A tryptophan on a loop is the landmark of this site, which also takes in a stretch of β-sheet rich in glycine and alanine. The target is a PEP-CTERM sorting domain-containing protein from Roseiconus lacunae, and the binder is a helical miniprotein of 77 residues.

Target sequence: MFVIGSSSKAKAELVRYDFTGTVTNAFDNNFADPNVLLYDTVVAVDDNITGYFFLNTSATPYATIDGDVAGSGAGYAQAVPQGFRFQINGSTLTNEGAYNAGIVNDYVPVLGALPFESLAISDGEQDTWVSQQGTQINVDGNLEDGYMSLQFNDNDATAFSSTDLPSTIDLADFEIASGTVRGTRPTGTGGAPFSYSLDFTVETLSVTAIPEPGSLAVLSGLGVIVSTRRRRR

Starting binder: DDYDGIFFFLGIIFEAFTNKLKNKDSNLDQLSKQVKSVMEQIKELIETVTDPEDKERLEKTYDNFRDLLRKIKKRMK

This is the structural model for those sequences.
Amino acid sequence: MFVIGSSSKAKAELVRYDFTGTVTNAFDNNFADPNVLLYDTVVAVDDNITGYFFLNTSATPYATIDGDVAGSGAGYAQAVPQGFRFQINGSTLTNEGAYNAGIVNDYVPVLGALPFESLAISDGEQDTWVSQQGTQINVDGNLEDGYMSLQFNDNDATAFSSTDLPSTIDLADFEIASGTVRGTRPTGTGGAPFSYSLDFTVETLSVTAIPEPGSLAVLSGLGVIVSTRRRRR
Amino acid sequence: DDYDGIFFFLGIIFEAFTNKLKNKDSNLDQLSKQVKSVMEQIKELIETVTDPEDKERLEKTYDNFRDLLRKIKKRMK
């Protein structure tokens, strides 16, 4: 006996994107050592990185913008447990709590310039806007103050037709596809706190539509709108 | 309500421009013009905003883009 109605009424589509990349920058607060020490691994420039992120394409945006800066944008919270992940040299970095997916479509920052488009996946807070005690990320099961992100940027407006979350992404549509980790460990070895930076270029991207486990998609759509509008302050 | 969307949008744009600066092949002259244009738009928002907290966030955002512009100009040498 097959129960059809519950799956189709959820209408949620969870899409998984898998990527590969190469580290382009690695730095810690030990200036004499251009490598980043994670708990079980050392990361250096030219190391391979892999990972994934999920998008719930049925999510309702928690933030939108139209027309104020000559373009449109939408932000979507993604409450997929461990749904944003980097893997490098045996270490795993993943979201702690919900992560963000943001779309910018048809932004024209200068009269006569080509439109700009972006997809951003992120967890944590950027150093430029927050104190050192911002949102945390999970590194090998340890919580760190920090930030992890992917961005896919296009300067000719061919990547998106709206601010809806895409069901497919073609890496060739983007001028830049890159990722970043910034972290600070709560307890440093040798008495000083560690801070570190990793940057990488995304080299491959593939997509898999996930068959209907509708409970995750419903949860992702409900929890986001209420909780995120005021926390940015 | 509208300002929460604006801050989200500006955050995405700032990170995108920062990533473009890291790319060695980027057109830095074009990027500097894009950053200046965003700064002018933020300045206009500062002049119209009524909520003191939103104004403070806009001013901080303006300063962050100004710092980015300075970095771009250093790389243009």

All structures and binding effects here are predicted by computation, and none has been measured. Each design makes substitutions in the reference, the best binder so far, which at first is the starting sequence.

The first design combines F14→T and S37→M. Binder F14, on helix 1, rests against that tryptophan, target W129, while S37, on helix 2, hydrogen-bonds to the backbone of target P109. The variant's affinity probably sinks below that of the reference. No reliable bound structure emerges. Losing either the aromatic contact or the hydrogen bond could be responsible.

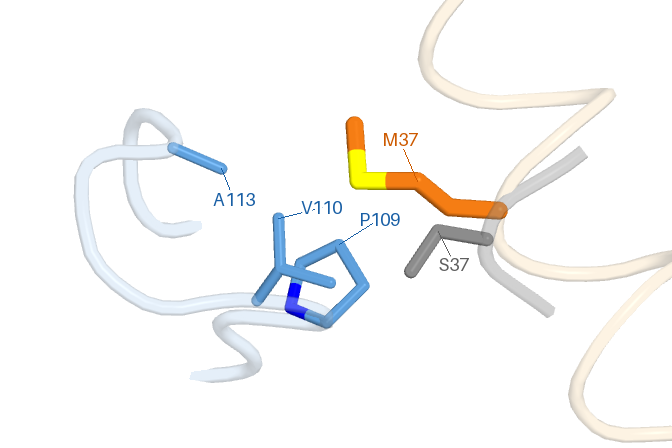
S37→M near target P109, V110 and A113, with the old side chain gray, the new one orange and target residues blue. Throughout, dashed lines are the polar contacts of just the one model drawn; a bond that most other predictions lack is treated as absent in the text.

Next come F9→M and E15→D, both on helix 1. F9 lies against target I65, V69, V104 and Y107, and E15 hydrogen-bonds to target Y147 and S149 while touching Q151. With both in place, the binder is predicted to underperform the reference. M9 meets target I65, G73 and A74, and D15 bonds to target Q126 instead. Binder I12 also loses target V104, and binder N64 loses W129. Methionine may fill the ring's space poorly, and aspartate may be too short for glutamate's partners.

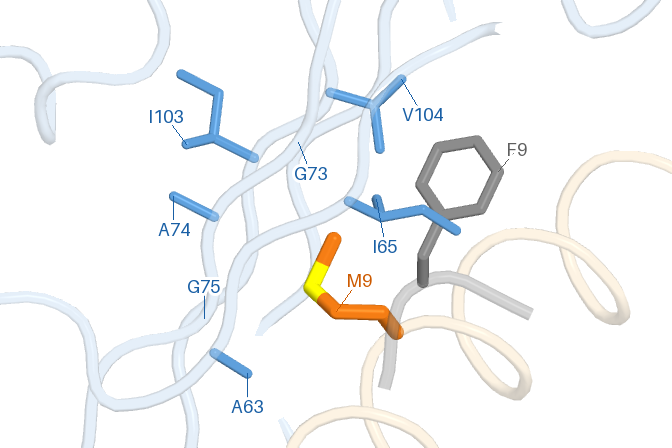
F9→M with target I65, G73, A74 and V104.

E15→P changes that glutamate alone, the partner of target Y147 and S149. The binder likely ranks below the reference. Its placement is uncertain, but proline cannot make those hydrogen bonds and may also distort helix 1.

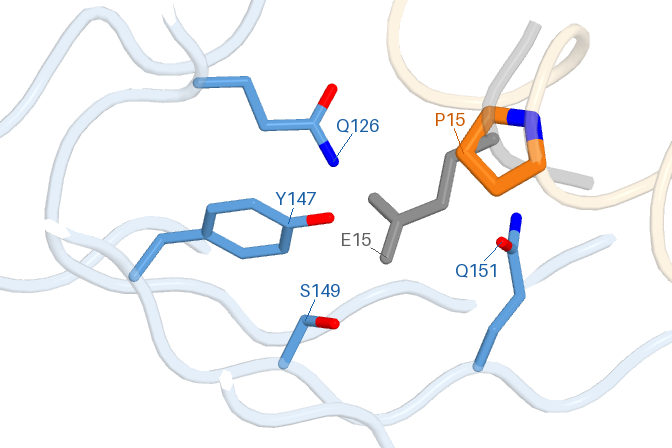
E15→P beside target Q126, Y147, S149 and Q151.

Consider F8→K with Q34→M. On helix 1, F8 covers target A74, G75, N100 and G102, and on helix 2, Q34 leans on target P109. The prediction would seem to leave affinity much lower, and it yields no trustworthy complex. A charge on a largely nonpolar patch is a plausible cause, though the methionine may contribute.

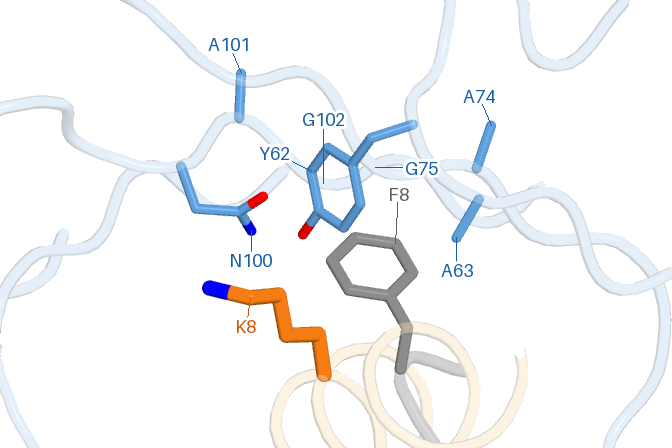
F8→K over target A74, G75, N100 and G102.

Another design pairs N23→L with V38→Y. N23, in a binder loop, grazes target E175 and I176, and V38, on helix 2, just reaches target Y107. This binder is expected to bind far more weakly than the reference. It finds no dependable position on the target. Tyrosine might crowd Y107, but such faint original contacts explain little.

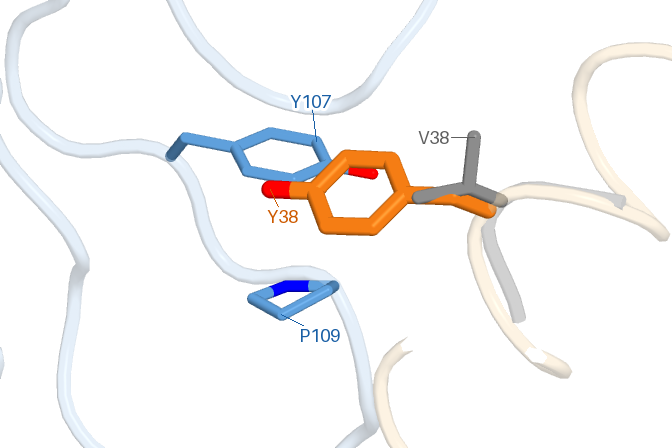
V38→Y near target Y107 and P109, with the variant laid onto the earlier design's pose.

D1→Y alters the binder's first residue, which has no lasting contact with the target. Relative to the reference, it seems to leave predicted complex formation about the same. The tyrosine finds no steady partner either, presumably because it lies outside the interface. The starting binder remains the reference.

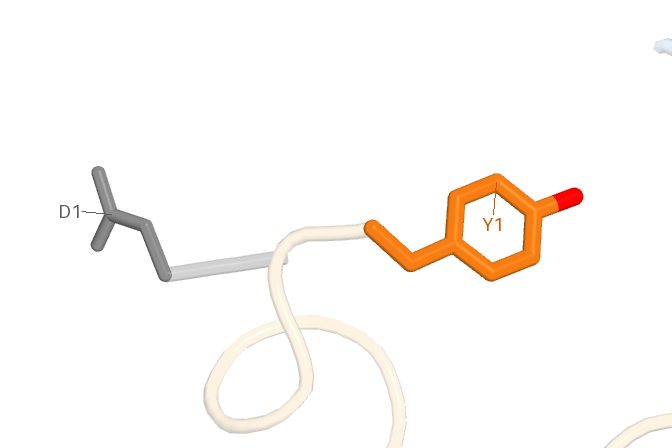
D1→Y, with the old binder laid onto the new pose and no target residue close enough to draw.

F8→M replaces the ring that covers target A74, G75, N100 and G102. This variant's affinity probably rises above that of the reference. M8 keeps A74 and G75 and gives up the others, while binder F9 gains target S72. A flexible, uncharged chain may settle onto this shallow patch better than a rigid ring, without the cost of burying a lysine. This design becomes the reference.

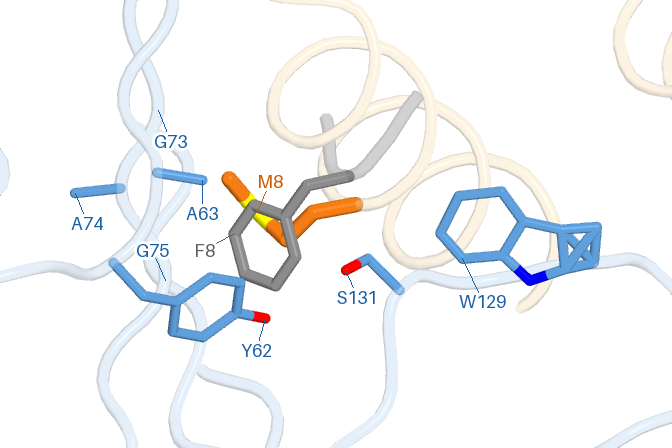
F8→M with target A63, G73, A74 and G75.

F9→H changes the neighboring ring, now nestled against target I65, S72, V104 and Y107. With histidine in place, the binder is computed to fall far short of the reference. No convincing binding mode appears. The smaller, more polar ring probably suits this hydrophobic patch badly, so aromaticity alone seems insufficient.

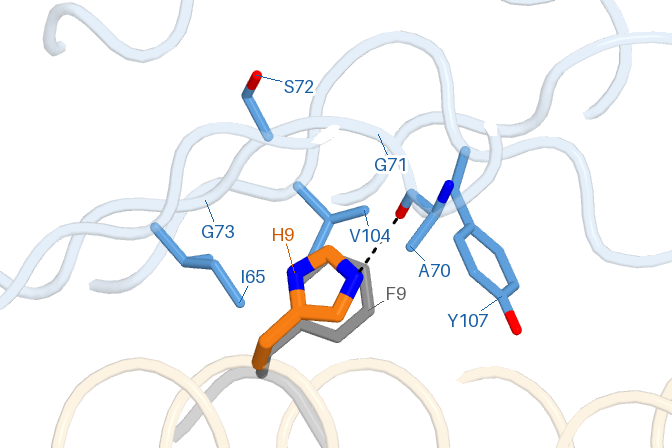
F9→H among target I65, S72, V104 and Y107.

On helix 3, N64→H replaces a residue that only brushes target D127 and W129 in the reference. The binder likely ranks alongside the reference. H64 retains a faint contact with D127, and binder F9 loses target S72, which suggests that the S72 contact matters little by itself. The substitution is not kept.

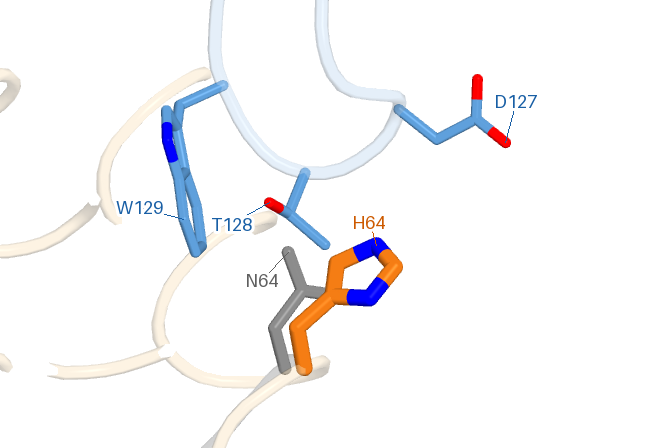
N64→H beside target D127, T128 and W129.

Now take A16→L with Q34→L. A16, on helix 1, touches target F116 and bonds through its backbone to target Q151, while Q34 lies against target P109 and V110. It would seem that the pair leaves predicted affinity much lower. Both leucines keep those contacts, with L16 adding target N153 and L34 adding F116. Yet binder I6, F9 and I13 lose target I65, S72 and F116, respectively. Extra bulk around F116 may lever helix 1 out of place, so local gains can mislead.

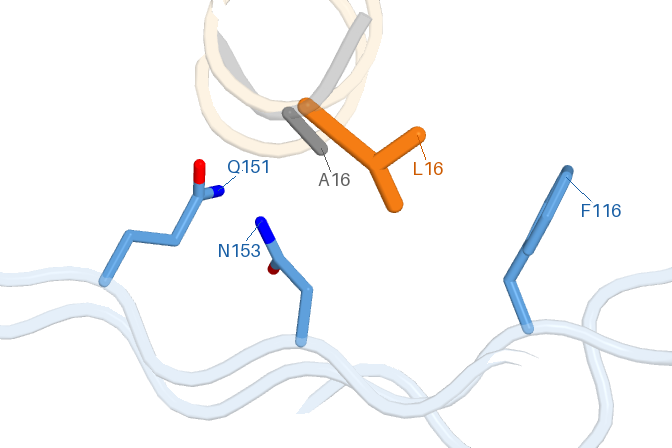
A16→L with target F116, Q151 and N153.

F9→S and E15→M revisit the ring against target I65, S72, V104 and Y107 and the glutamate bonded to target Y147 and S149. The binder carrying both is modelled as binding far less well than the reference. S9 merely skims its surroundings, and M15 touches target A120 and Q151 without the hydrogen bonds. Lost hydrophobic bulk and lost polar pairing could each contribute.

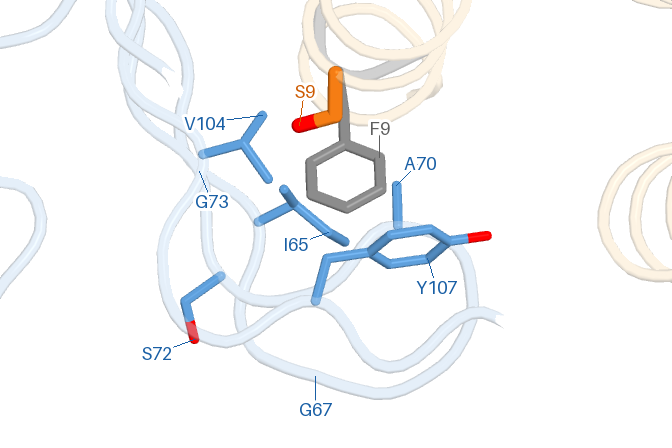
F9→S among target I65, A70, G73, V104 and Y107.

I12→D sits midway along helix 1, where isoleucine covers target G102, V104 and A120 and its backbone bonds to target Q151. Relative to the reference, it is predicted to strongly disfavor complex formation. The complex cannot be modelled with confidence. Aspartate would probably have to shed its water on a nonpolar floor with no countercharge.

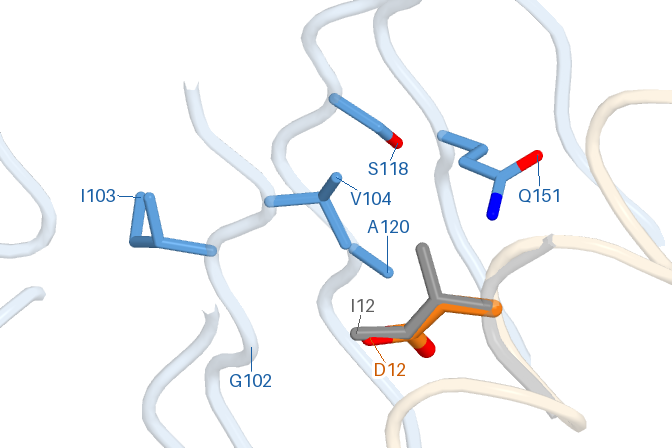
I12→D over target G102, V104, A120 and Q151, with the variant laid onto the earlier design's pose.

Q34→Y and T61→A act on helices 2 and 3. Q34 contacts target P109 and V110, and T61 scarcely reaches target W129. The variant's affinity probably climbs above that of the reference. Y34 extends its contacts to target A113, and A61 sits against W129. Binder L10 also gains W129, binder R57 bonds to that tryptophan's backbone, and binder K20 forms a salt bridge with target E175, though F9 loses target S72. The tyrosine may cover its loop better while alanine lets W129 approach, but neither is tested alone. Both join M8 in the new reference.

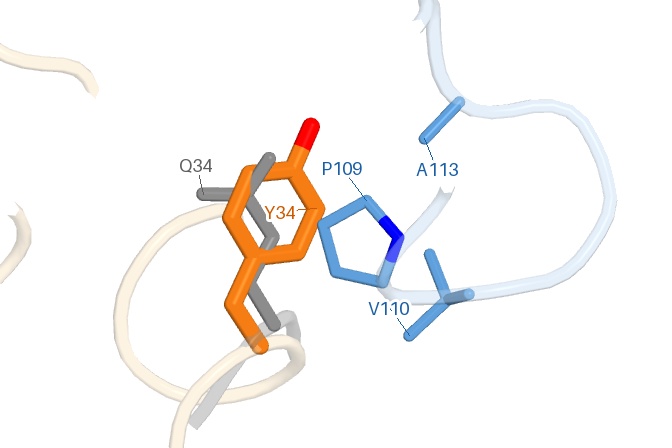
Q34→Y beside target P109, V110 and A113.

Back on helix 1 are G11→R and I13→V. G11 lightly touches target Q126, W129 and V130, and I13 presses on target V104, Y107 and F116. With these in place, the binder is expected to underperform the reference. R11 bonds to target S122 and meets W129, but V13 keeps only Y107. Binder R57 and N64 lose hydrogen bonds to target W129 and D127, and binder K22 nears the like charge of target R182. Arginine may disturb the tryptophan loop, or valine may leave a gap.

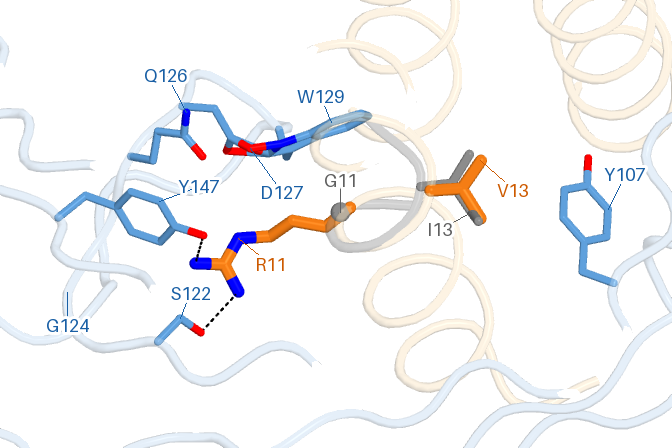
G11→R and I13→V with target Y107, S122, Q126 and W129.

I6→V and V38→T are conservative in shape. I6, on helix 1, contacts target I65, and V38 grazes target Y107. With this pair, the binder likely ranks above the reference. V6 keeps I65, and T38 hydrogen-bonds to Y107. Binder F17 gains target Y107 and F116, and F9 regains target S72, while binder N19 loses a hydrogen bond to target Q151. Threonine plausibly helps by offering a hydroxyl without tyrosine's bulk, although V6 may share the credit. Both are kept.

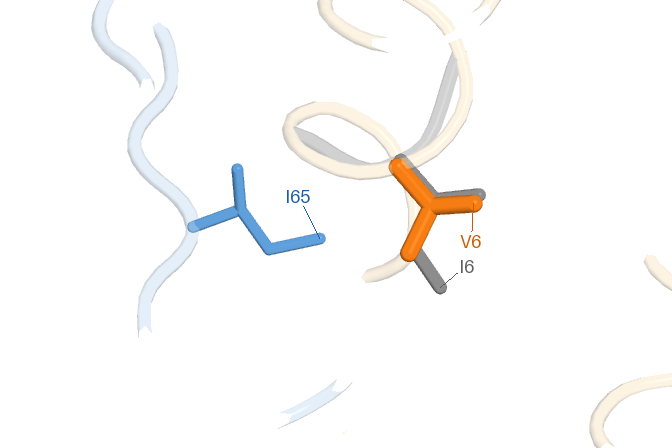
I6→V beside target I65.

The best design overall thus carries I6→V, F8→M, Q34→Y, V38→T and T61→A, and it is predicted to bind far better than the starting binder.

Final binder: DDYDGVFMFLGIIFEAFTNKLKNKDSNLDQLSKYVKSTMEQIKELIETVTDPEDKERLEKAYDNFRDLLRKIKKRMK

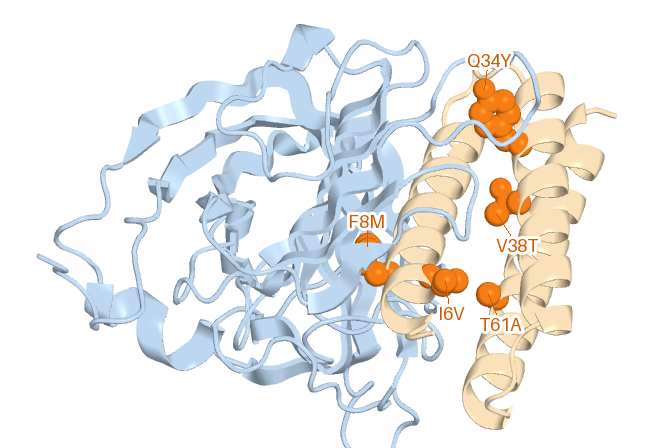
The whole final complex, with the target pale blue, the binder pale orange and the side chains that differ from the start as orange spheres.

The predictions favor a binder that lays a hydrophobic face of helix 1 across the target's sheet. That means flexible methionine at binder position 8, phenylalanine at 9, isoleucines at 12 and 13, and probably small residues at 11 and 16. Alongside, binder E15 supplies a carboxylate with the reach to meet target Y147 and S149, and binder K20 and K22 pair with target E175 and D199.

On the flanks, where the evidence comes mostly from paired substitutions, the favored design surrounds target W129 with binder L10, F14, R57 and a small A61. It sets a tyrosine at 34 against the target's P109 loop, with small hydroxyl residues at 37 and 38 bonding to the P109 backbone and to target Y107. The predictions argue against charge at binder position 12 and probably 8, smaller or polar replacements at 9, proline at 15 and, less certainly, added bulk at 11, 16 or 38.